# Substitutions in a minibinder against an Imm32 family immunity protein

The target is an Imm32 family immunity protein from Xanthomonadaceae, or possibly one domain of it, and the binder is a 93-residue helical minibinder.

Target sequence: MTEISAIVEAVKLQYGNAGGAVASFIEIRDNGHEVVVGANRAGLLQLAVDLLVLADQGVKGSHVHIDEHSNADVAERALVLRLSDANEA

Starting binder sequence: QTKAERAEIGLRRVVEQIKRGPADEPIIFEVKNMLSLIANAATAATVERVRRSFERAFEEAMAEIRPKLSADQIEDLEGAYERGLRDIRRAAQ

Folding the sequences together gives this model.
């Protein structure tokens, strides 16, 4: 178990200790100027877990979709979080 | 449609991708992510329904993709399954 995976488990346990799982809410809004990722606290922590797991356990090309068939409750635009190689940018 | 049901649809889409192509590590990561999303949709009020759906979704996915998986990948996905069950149990308490 890595130190990051222990942090991930601690965050998940913290939600359990708050009297049951709090439903996460995540929305992606696109106003043509910028893309806004809005969320309640549980949703922000879920996104943080997704980023930590991706960074800790992903390989080049690993990714997380943020859309209505994954994390988002509302998605005017799908997002992809991807572990990439900086030399490919 | 509940959050768990939407995530189950997402998992089936990933399973179909695996059936049509290679089971590389990025797509195995995506399967694990979808399992986690289904499990973490459980609340104290929905824990039994989500557990049943999670178990069924995993069994069906593995039945379709196991021929494409290495022994290490199978073990990896079984670990993700056990973590998901632990997450669901945590939602009950």
């Amino acid at each position: 178990m890595t130190e990051i995976s222990a942090i991930v488990e601690a965050v998940k346990l913290q939600y359990g200790n708050a009297g049951g799982a709090v439903a996460s809410f995540i929305e992606i809004r696109d106003n043509g100027h910028e893309v806004v990722v809005g969320a309640n606290r549980a949703g922000l922590l879920q996104l943080a877990v997704d980023l930590l797991v991706l960074a800790d356990q992903g390989v080049k090309g690993s990714h997380v979709h943020i859309d209505e068939h994954s994390n988002a409750d509302v998605a005017e635009r799908a997002l992809v979080l991807r572990l990439s190689d900086a030399n490919e940018a | 449609q509940t959050k768990a049901e939407r995530a189950e649809i997402g998992l089936r889409r990933v399973v179909e991708q695996i059936k049509r192509g290679p089971a590389d590590e990025p797509i195995i990561f995506e399967v694990k992510n979808m399992l986690s999303l289904i499990a973490n949709a459980a609340t104290a009020a929905t824990v039994e329904r989500v557990r049943r759906s999670f178990e069924r979704a995993f069994e069906e996915a593995m039945a379709e993709i196991r021929p494409k998986l290495s022994a290490d990948q199978i073990e990896d996905l079984e670990g993700a399954y056990e973590r998901g069950l632990r997450d669901i149990r945590r939602a009950a308490q």

At the start, binder helix 1 lies against the target's polar loop from Glu68 to Asp73. Helix 2 reaches from that loop across a strand carrying His63, Val64 and His65 to a hydrophobic patch at Val53 and Leu54. Helix 4 meets the target helix bearing Glu9, Lys12 and Leu13.

Every structure and change in binding described here is computed, not measured. Each trial makes one or more substitutions in the baseline, the best binder so far, and is compared with it.

## Trial 1: Thr43 to Pro

With Thr43 to Pro, the binder is expected to bind less tightly. This loop threonine has no lasting contact with the target, and the variant cannot be placed reliably. Proline restricts the backbone and may alter the loop, but the contacts offer no explanation. Thr43 stays.

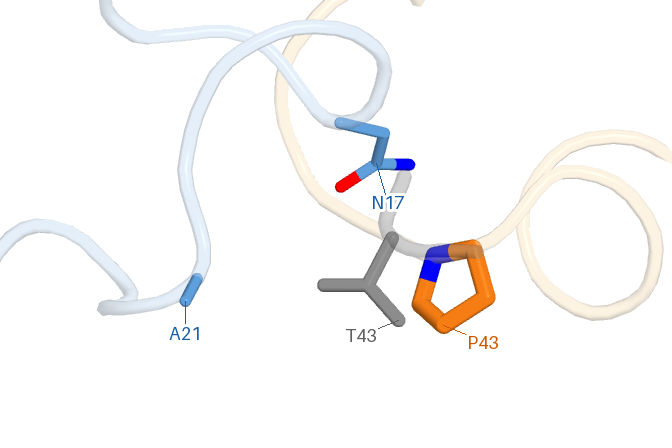
Thr43 to Pro near target Asn17 and Ala21, with the old side chain gray, the new one orange and target residues blue. These views use one predicted model apiece and draw its polar contacts as dashes; some don't hold up in repeat predictions, and the text doesn't count them.

## Trial 2: Ala7 to Ser, Phe29 to His, Ala42 to Leu, Arg90 to Lys

Carrying these four substitutions, the binder is predicted to bind far less readily, and its placement is uncertain. In the baseline, Phe29 covers target Val53, Leu54 and their neighbors, Arg90 rests on target Leu13, Ala7 grazes target His69, and Ala42 has no stable partner. Putting polar histidine on a hydrophobic patch is a plausible cause, though it is not tested alone. All four are dropped.

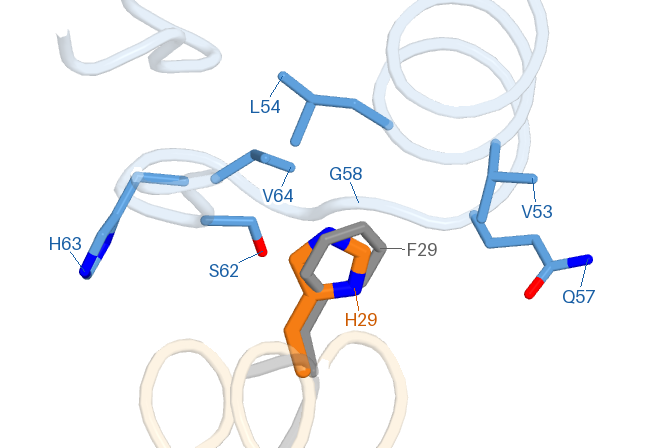
Phe29 to His, with the variant laid onto the baseline pose, among target Val53, Leu54, Gln57 and Ser62.

## Trial 3: Glu25 to Lys

The predicted verdict on Glu25 to Lys is essentially unchanged binding. Glutamate only brushes target Val59, while lysine lies against it more fully. Neither has a charged partner on the target, which may be why reversing the charge matters so little. Glu25 stays.

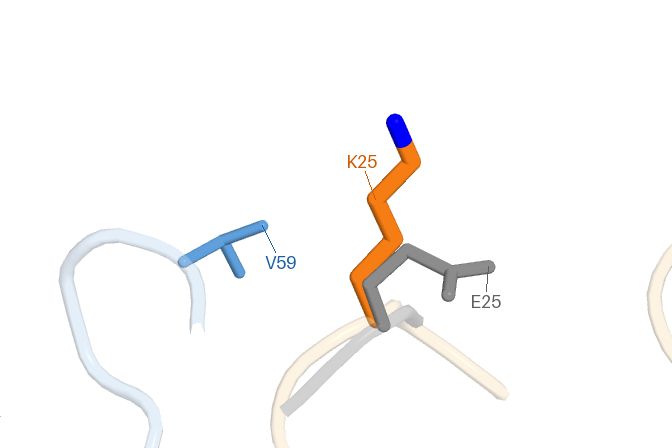
Glu25 to Lys beside target Val59.

## Trial 4: Arg6 to Asn

After Arg6 to Asn, the computed affinity is about level with the baseline. Arginine forms a hydrogen bond to the backbone of target Glu68 and a salt bridge with target Asp73. Asparagine gives up the bridge but keeps the hydrogen bond and nestles against target Glu68 and His69, which apparently suffices. The baseline keeps Arg6.

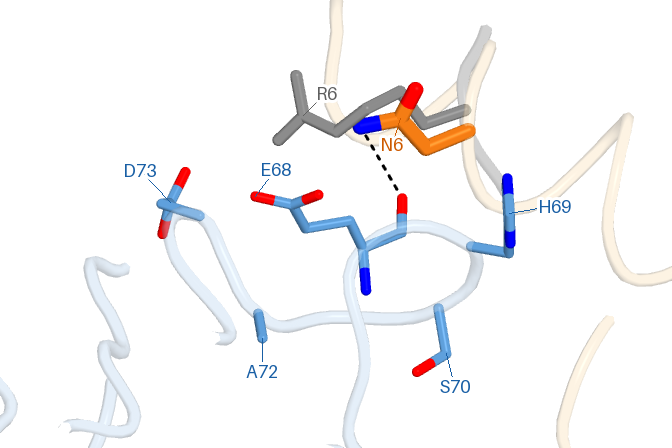
Arg6 to Asn beside target Glu68, His69 and Asp73.

## Trial 5: Lys3 to Glu, Ala7 to Leu, Arg13 to Tyr, Lys32 to Glu

With these four substitutions, the binder is expected to bind much less tightly, and no dependable complex emerges. Baseline Lys3 pairs with target Asp73 and hydrogen-bonds to the backbone of target Asn71, so glutamate would replace attraction with repulsion. Arg13 hydrogen-bonds to target His69, which Ala7 only skims, and Lys32 has no consistent contact. The charge reversal at position 3 is suspect, but the blame cannot be divided. None is kept.

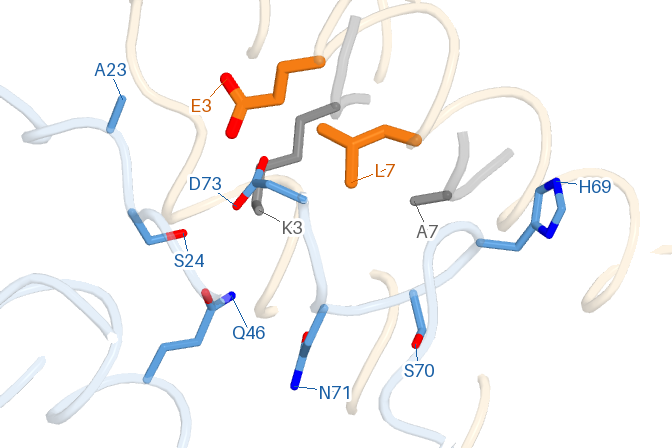
Lys3 to Glu and Ala7 to Leu, with the variant laid onto the baseline pose, near target His69, Ser70, Asn71 and Asp73.

## Trial 6: Ala7 to Ile

Given Ala7 to Ile, the modelled binder engages the target more readily. Alanine scarcely reaches target His69, whereas the larger, branched isoleucine settles against target Ser70. Binder Lys3 also gains a hydrogen bond to target Ser24 and contact with target Asn71, and binder Arg6 gains a backbone hydrogen bond with target His69. Filling this space seems to seat helix 1 better on the loop. Ile7 enters the baseline.

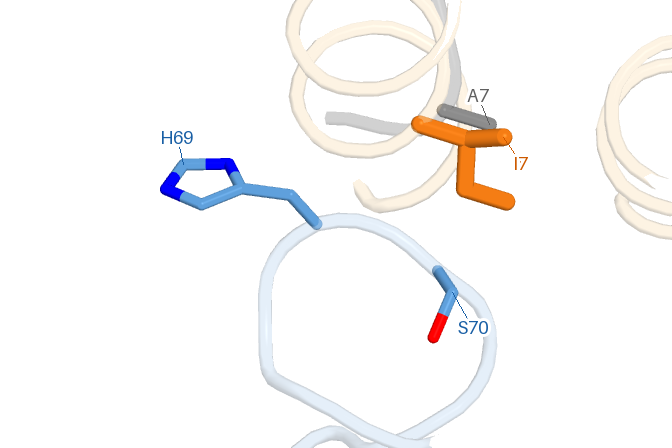
Ala7 to Ile beside target His69 and Ser70.

## Trial 7: Arg6 to Gln

The computed verdict on Arg6 to Gln is sharply reduced binding. Arginine now interacts with target Glu68, His69 and Asp73, while the glutamine variant has no trustworthy placement. Loss of charge is an incomplete explanation, since neutral asparagine is tolerated in trial 4. Side-chain geometry or the arrival of Ile7 may make the difference. Arg6 stays.

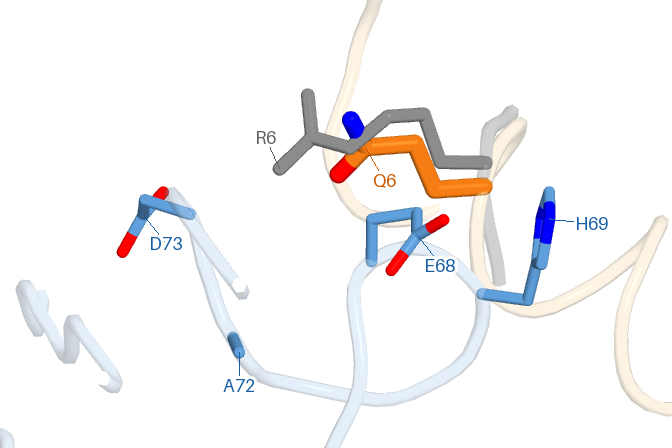
Arg6 to Gln near target Glu68, His69, Ala72 and Asp73.

## Trial 8: Phe29 to Tyr

After Phe29 to Tyr, the binder is predicted to show roughly the baseline's affinity. The ring still covers target Val53, Leu54, Gly58 and Ser62. It loses contact with target Gln57, while a hydrogen bond forms to the backbone of target Leu54. The shared aromatic ring probably does most of the work. Phe29 is retained.

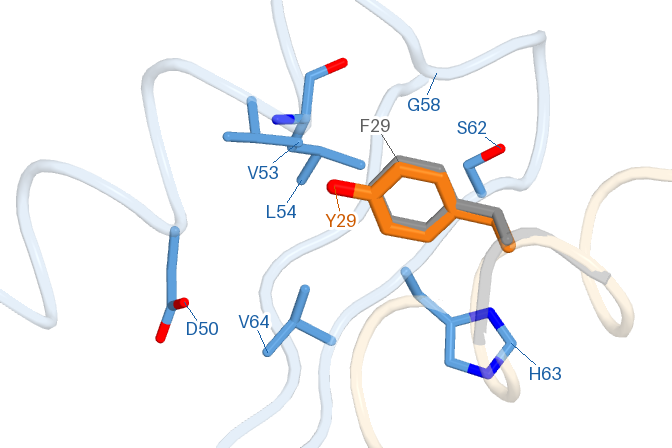
Phe29 to Tyr against target Val53, Leu54, Gly58 and Ser62.

## Trial 9: Leu37 to Glu

With Leu37 to Glu, the binder is expected to bind far less tightly. Leucine lies against target Ser70 and Asn71, and with glutamate the binder's position becomes uncertain. These target residues are polar, but covering them with a carboxylate may strip water from a charge without supplying a countercharge. Leu37 stays.

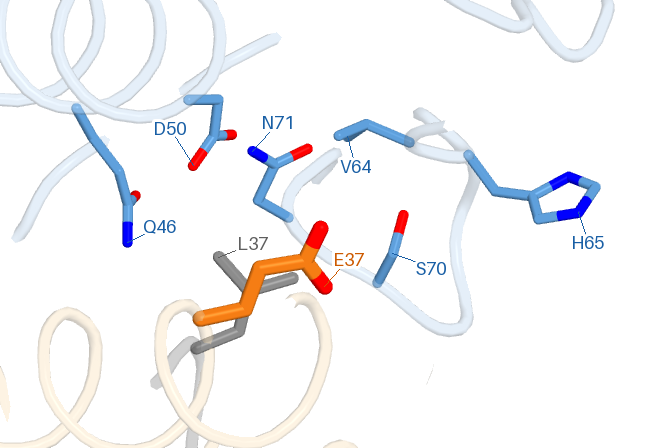
Leu37 to Glu, with the variant laid onto the baseline pose, near target Asp50, Ser70 and Asn71.

## Trial 10: Thr43 to Val

Bearing Thr43 to Val, the binder is predicted to bind much less readily. In this baseline threonine touches target Gly20, and the valine variant yields no reliable complex. Valine has nearly the same shape but lacks the hydroxyl. No hydrogen bond from that hydroxyl to the target is seen, so the contacts leave the loss unexplained. Thr43 stays.

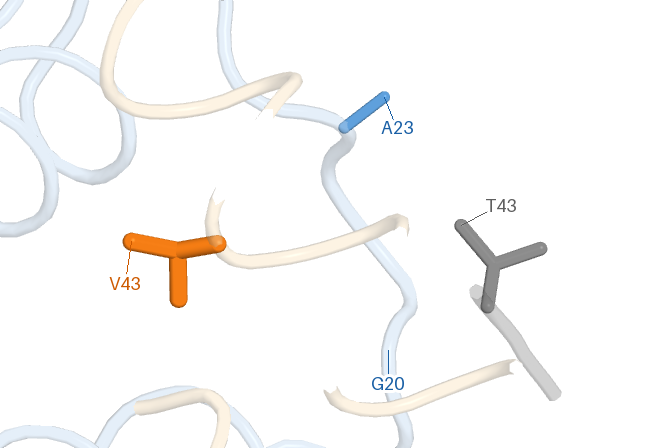
Thr43 to Val, with the variant laid onto the baseline pose, near target Gly20 and Ala23.

## Trial 11: Glu30 to Trp, Leu37 to Pro, Thr43 to Val, Gln93 to Ser

The predicted verdict on these four substitutions is greatly reduced binding, with no credible placement. Tryptophan removes the carboxylate with which Glu30 hydrogen-bonds to target His63 and His65. Proline removes the leucine lying on target Ser70 and Asn71 and may distort helix 2. Val43 already fares badly alone, and Gln93 has no regular target contact. With several likely causes, none can be singled out, and the set is discarded.

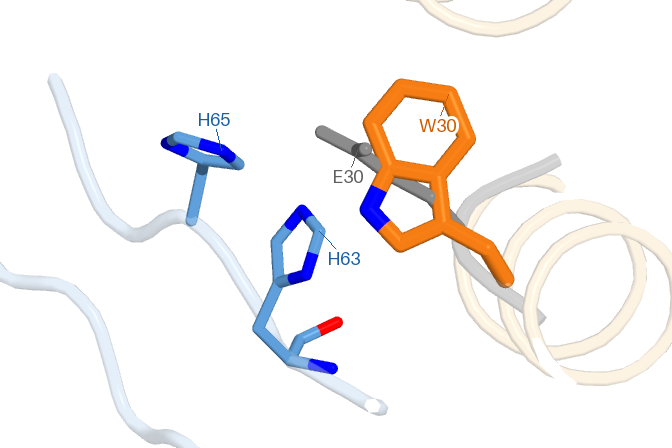
Glu30 to Trp beside target His63 and His65.

## Trial 12: Asn33 to His

After Asn33 to His, the binder is expected to gain affinity over the baseline. Asparagine contacts target Val64, and histidine keeps that contact while extending to target Asp50. A ring that is both flat and polar plausibly suits a spot where a hydrophobic side chain adjoins an acidic one. His33 joins Ile7 in the baseline.

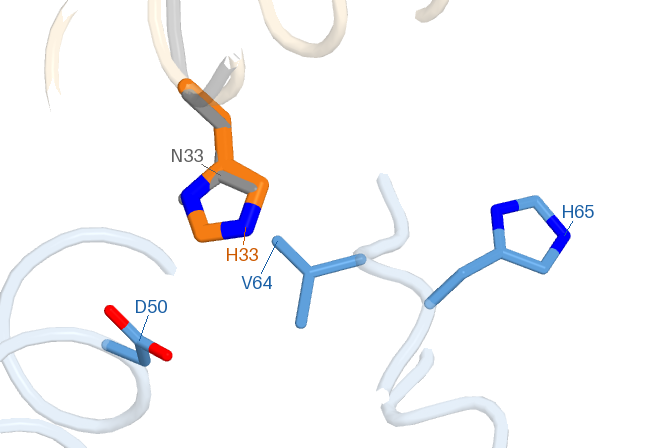
Asn33 to His beside target Asp50, Val64 and His65.

## Trial 13: Thr43 to Pro

With Thr43 to Pro on this newer baseline, the binder is expected to bind less tightly. Threonine now just grazes target Ala23, and proline makes only glancing contact with target Ala21 and Ala23. Such light contact may not repay the constraint on the loop. As in trial 1, Thr43 stays.

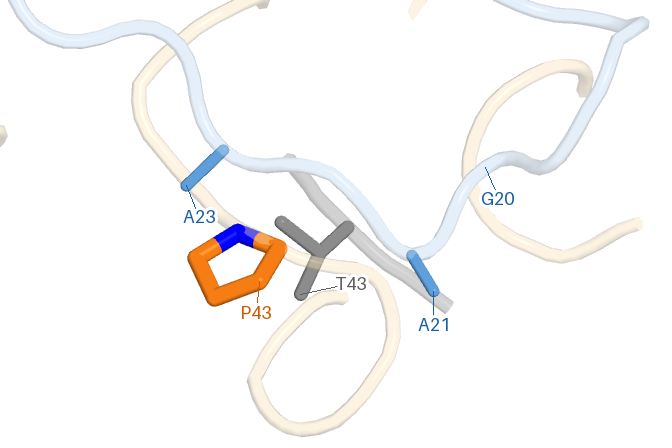
Thr43 to Pro near target Gly20, Ala21 and Ala23.

## Trial 14: Ile28 to Val, Met34 to Lys, Thr43 to Pro, Ala44 to Glu

Carrying these four substitutions, the binder is predicted to bind more readily. Pro43 now sits against target Ala21 and Ala23, and Glu44 brushes Ala23, where Ala44 had no lasting contact. Lys34 trades methionine's contact with target Ser70 for light touches on His65, His69 and Ser70. Position 28 has no stable target contact either way. Elsewhere, binder Phe29 reaches target Val64 and binder His33 hydrogen-bonds to target Asp50, while binder Arg6 loses its bridge to target Asp73.

Since proline alone is unfavorable, its companions may help the loop settle, but the gain belongs to the set. All four enter the baseline.

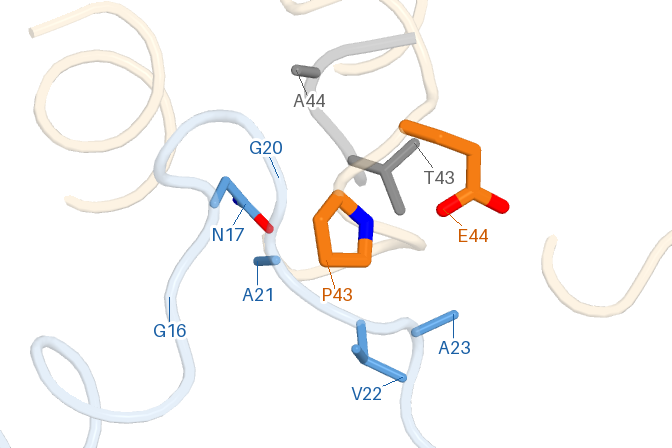
Thr43 to Pro and Ala44 to Glu beside target Gly20, Ala21, Val22 and Ala23.

## Trial 15: Asp87 to Arg

The computed verdict on Asp87 to Arg is much weaker binding. Aspartate lies near the like charge of target Glu9, but it also forms a salt bridge with target Lys12. Arginine loses that bridge and merely skims target Gly16 and Asn17. Binder Arg90 leaves target Leu13, and binder Lys3 loses close contact with target Asp73, although binder Arg6 regains its bridge there. The pairing with Lys12 appears to outweigh the nearby repulsion. Asp87 stays.

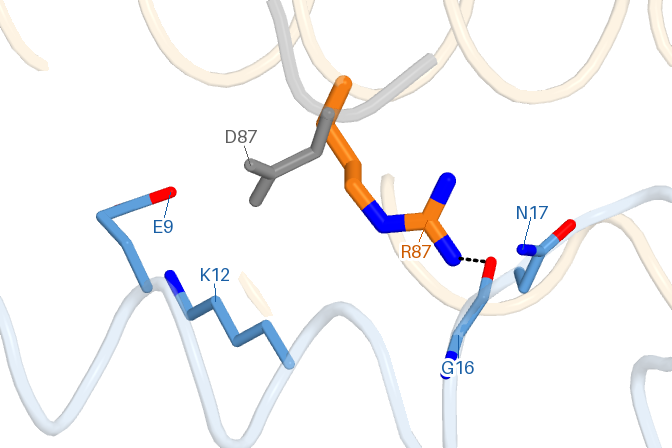
Asp87 to Arg near target Glu9, Lys12, Gly16 and Asn17.

## Trial 16: Pro43 to Ala

After Pro43 to Ala, the binder is predicted to lose much of its affinity relative to the baseline, and its placement becomes unreliable. Alanine lacks the ring that fits against target Ala21 and Ala23, and it frees the backbone. Proline's shape or stiffness therefore seems important in this setting, even though it is a drawback on earlier baselines. Pro43 stays.

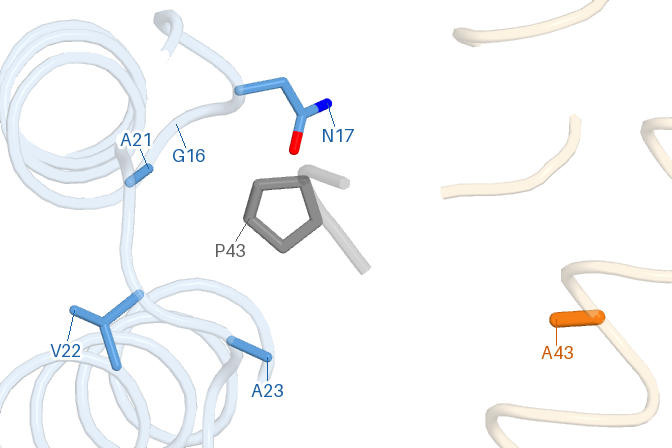
Pro43 to Ala, with the variant laid onto the baseline pose, near target Ala21, Val22 and Ala23.

## Trial 17: Gln1 to Pro

With Gln1 to Pro, the binder is expected to bind about as tightly as before. Neither residue holds a contact with the target, and a proline at the very start of the chain has little structure to disturb. Gln1 stays.

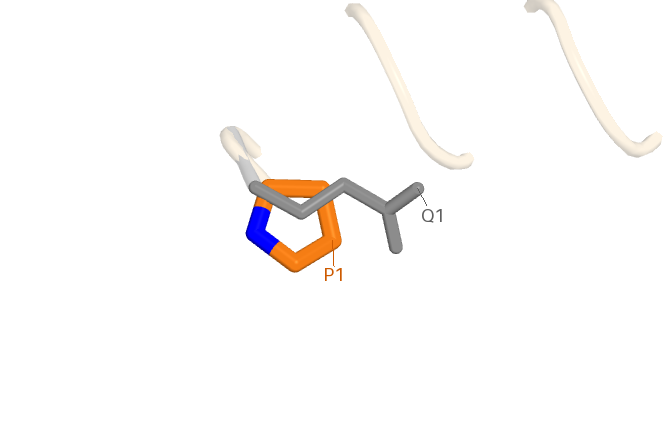
Gln1 to Pro, with no target residue close enough to be drawn.

## Trial 18: Lys3 to Leu

Given Lys3 to Leu, the modelled binder engages the target far less readily. Lysine hydrogen-bonds to target Ser24 and the Asn71 backbone and forms a salt bridge with target Asp73. Leucine can do none of this and only grazes target Ser70 and Asn71. Binder Arg6, Pro26 and Arg90 also lose interactions with target His69, Ser62 and Leu13, respectively, suggesting that the whole binder shifts. Lys3 stays.

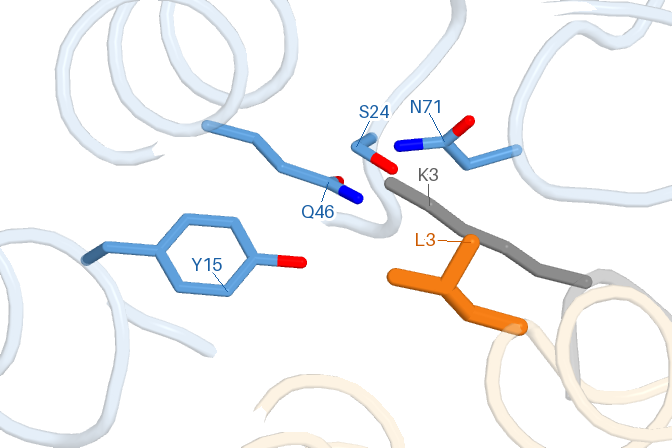
Lys3 to Leu, with the baseline binder laid onto the variant's pose, near target Tyr15, Ser24, Gln46 and Asn71.

## Trial 19: Lys3 to Pro

The predicted verdict on Lys3 to Pro is strongly reduced binding. Proline keeps none of lysine's contacts, and a restored bridge from binder Arg6 to target Asp73 does not compensate. Leucine and proline differ greatly in shape, so the missing amino group is the likeliest common cause. Lys3 stays.

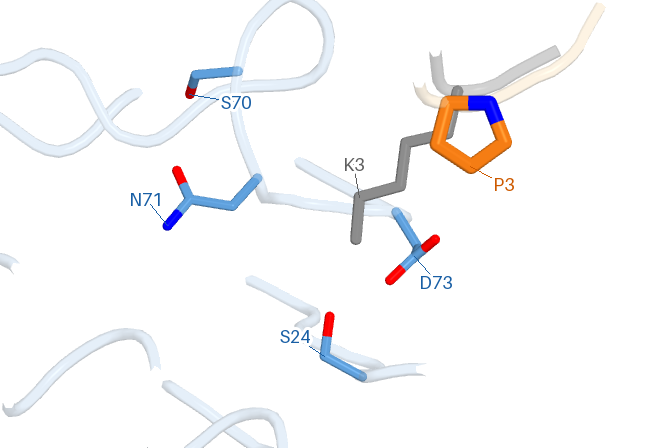
Lys3 to Pro near target Ser24, Ser70, Asn71 and Asp73.

## What this target wants from a binder

The best design comes from trial 14 and carries Ile7, Val28, His33, Lys34, Pro43 and Glu44. It is predicted to bind far better than the starting design, with a confidently modelled interface.

Final binder sequence: QTKAERIEIGLRRVVEQIKRGPADEPIVFEVKHKLSLIANAAPEATVERVRRSFERAFEEAMAEIRPKLSADQIEDLEGAYERGLRDIRRAAQ

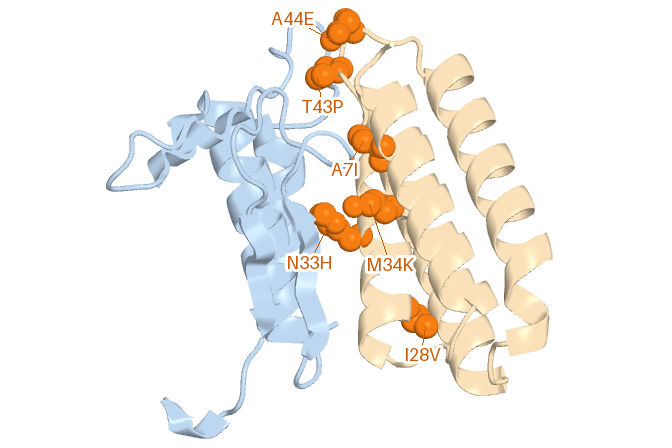
The whole final complex, with the target pale blue, the binder pale orange and side chains that differ from the start as orange spheres.

At the target's Glu68 to Asp73 loop, the predictions favor lysine at binder position 3, where its amino group can link target Ser24, Asn71 and Asp73. They also favor hydrophobic bulk, Ile7 and Leu37, against target Ser70. Binder Arg6 and Arg13 add hydrogen bonds to this loop, although the salt bridge from Arg6 appears dispensable.

Along helix 2, the predictions favor phenylalanine or tyrosine at position 29 over target Val53 and Leu54, and histidine at 33 between target Asp50 and Val64. Binder Glu30 holds target His63 and His65, but is never varied alone. On helix 4, they favor keeping acidic Asp87 opposite target Lys12, with binder Arg86 and Arg90 pairing with target Glu9. Binder Pro43 suits target Ala21 and Ala23 only in the company of the other trial 14 substitutions.

The predictions argue against replacing Lys3 with a nonpolar residue, against glutamine at 6, glutamate at 37 and arginine at 87, and against changing position 43 in isolation. Positions 1 and 25 look more forgiving.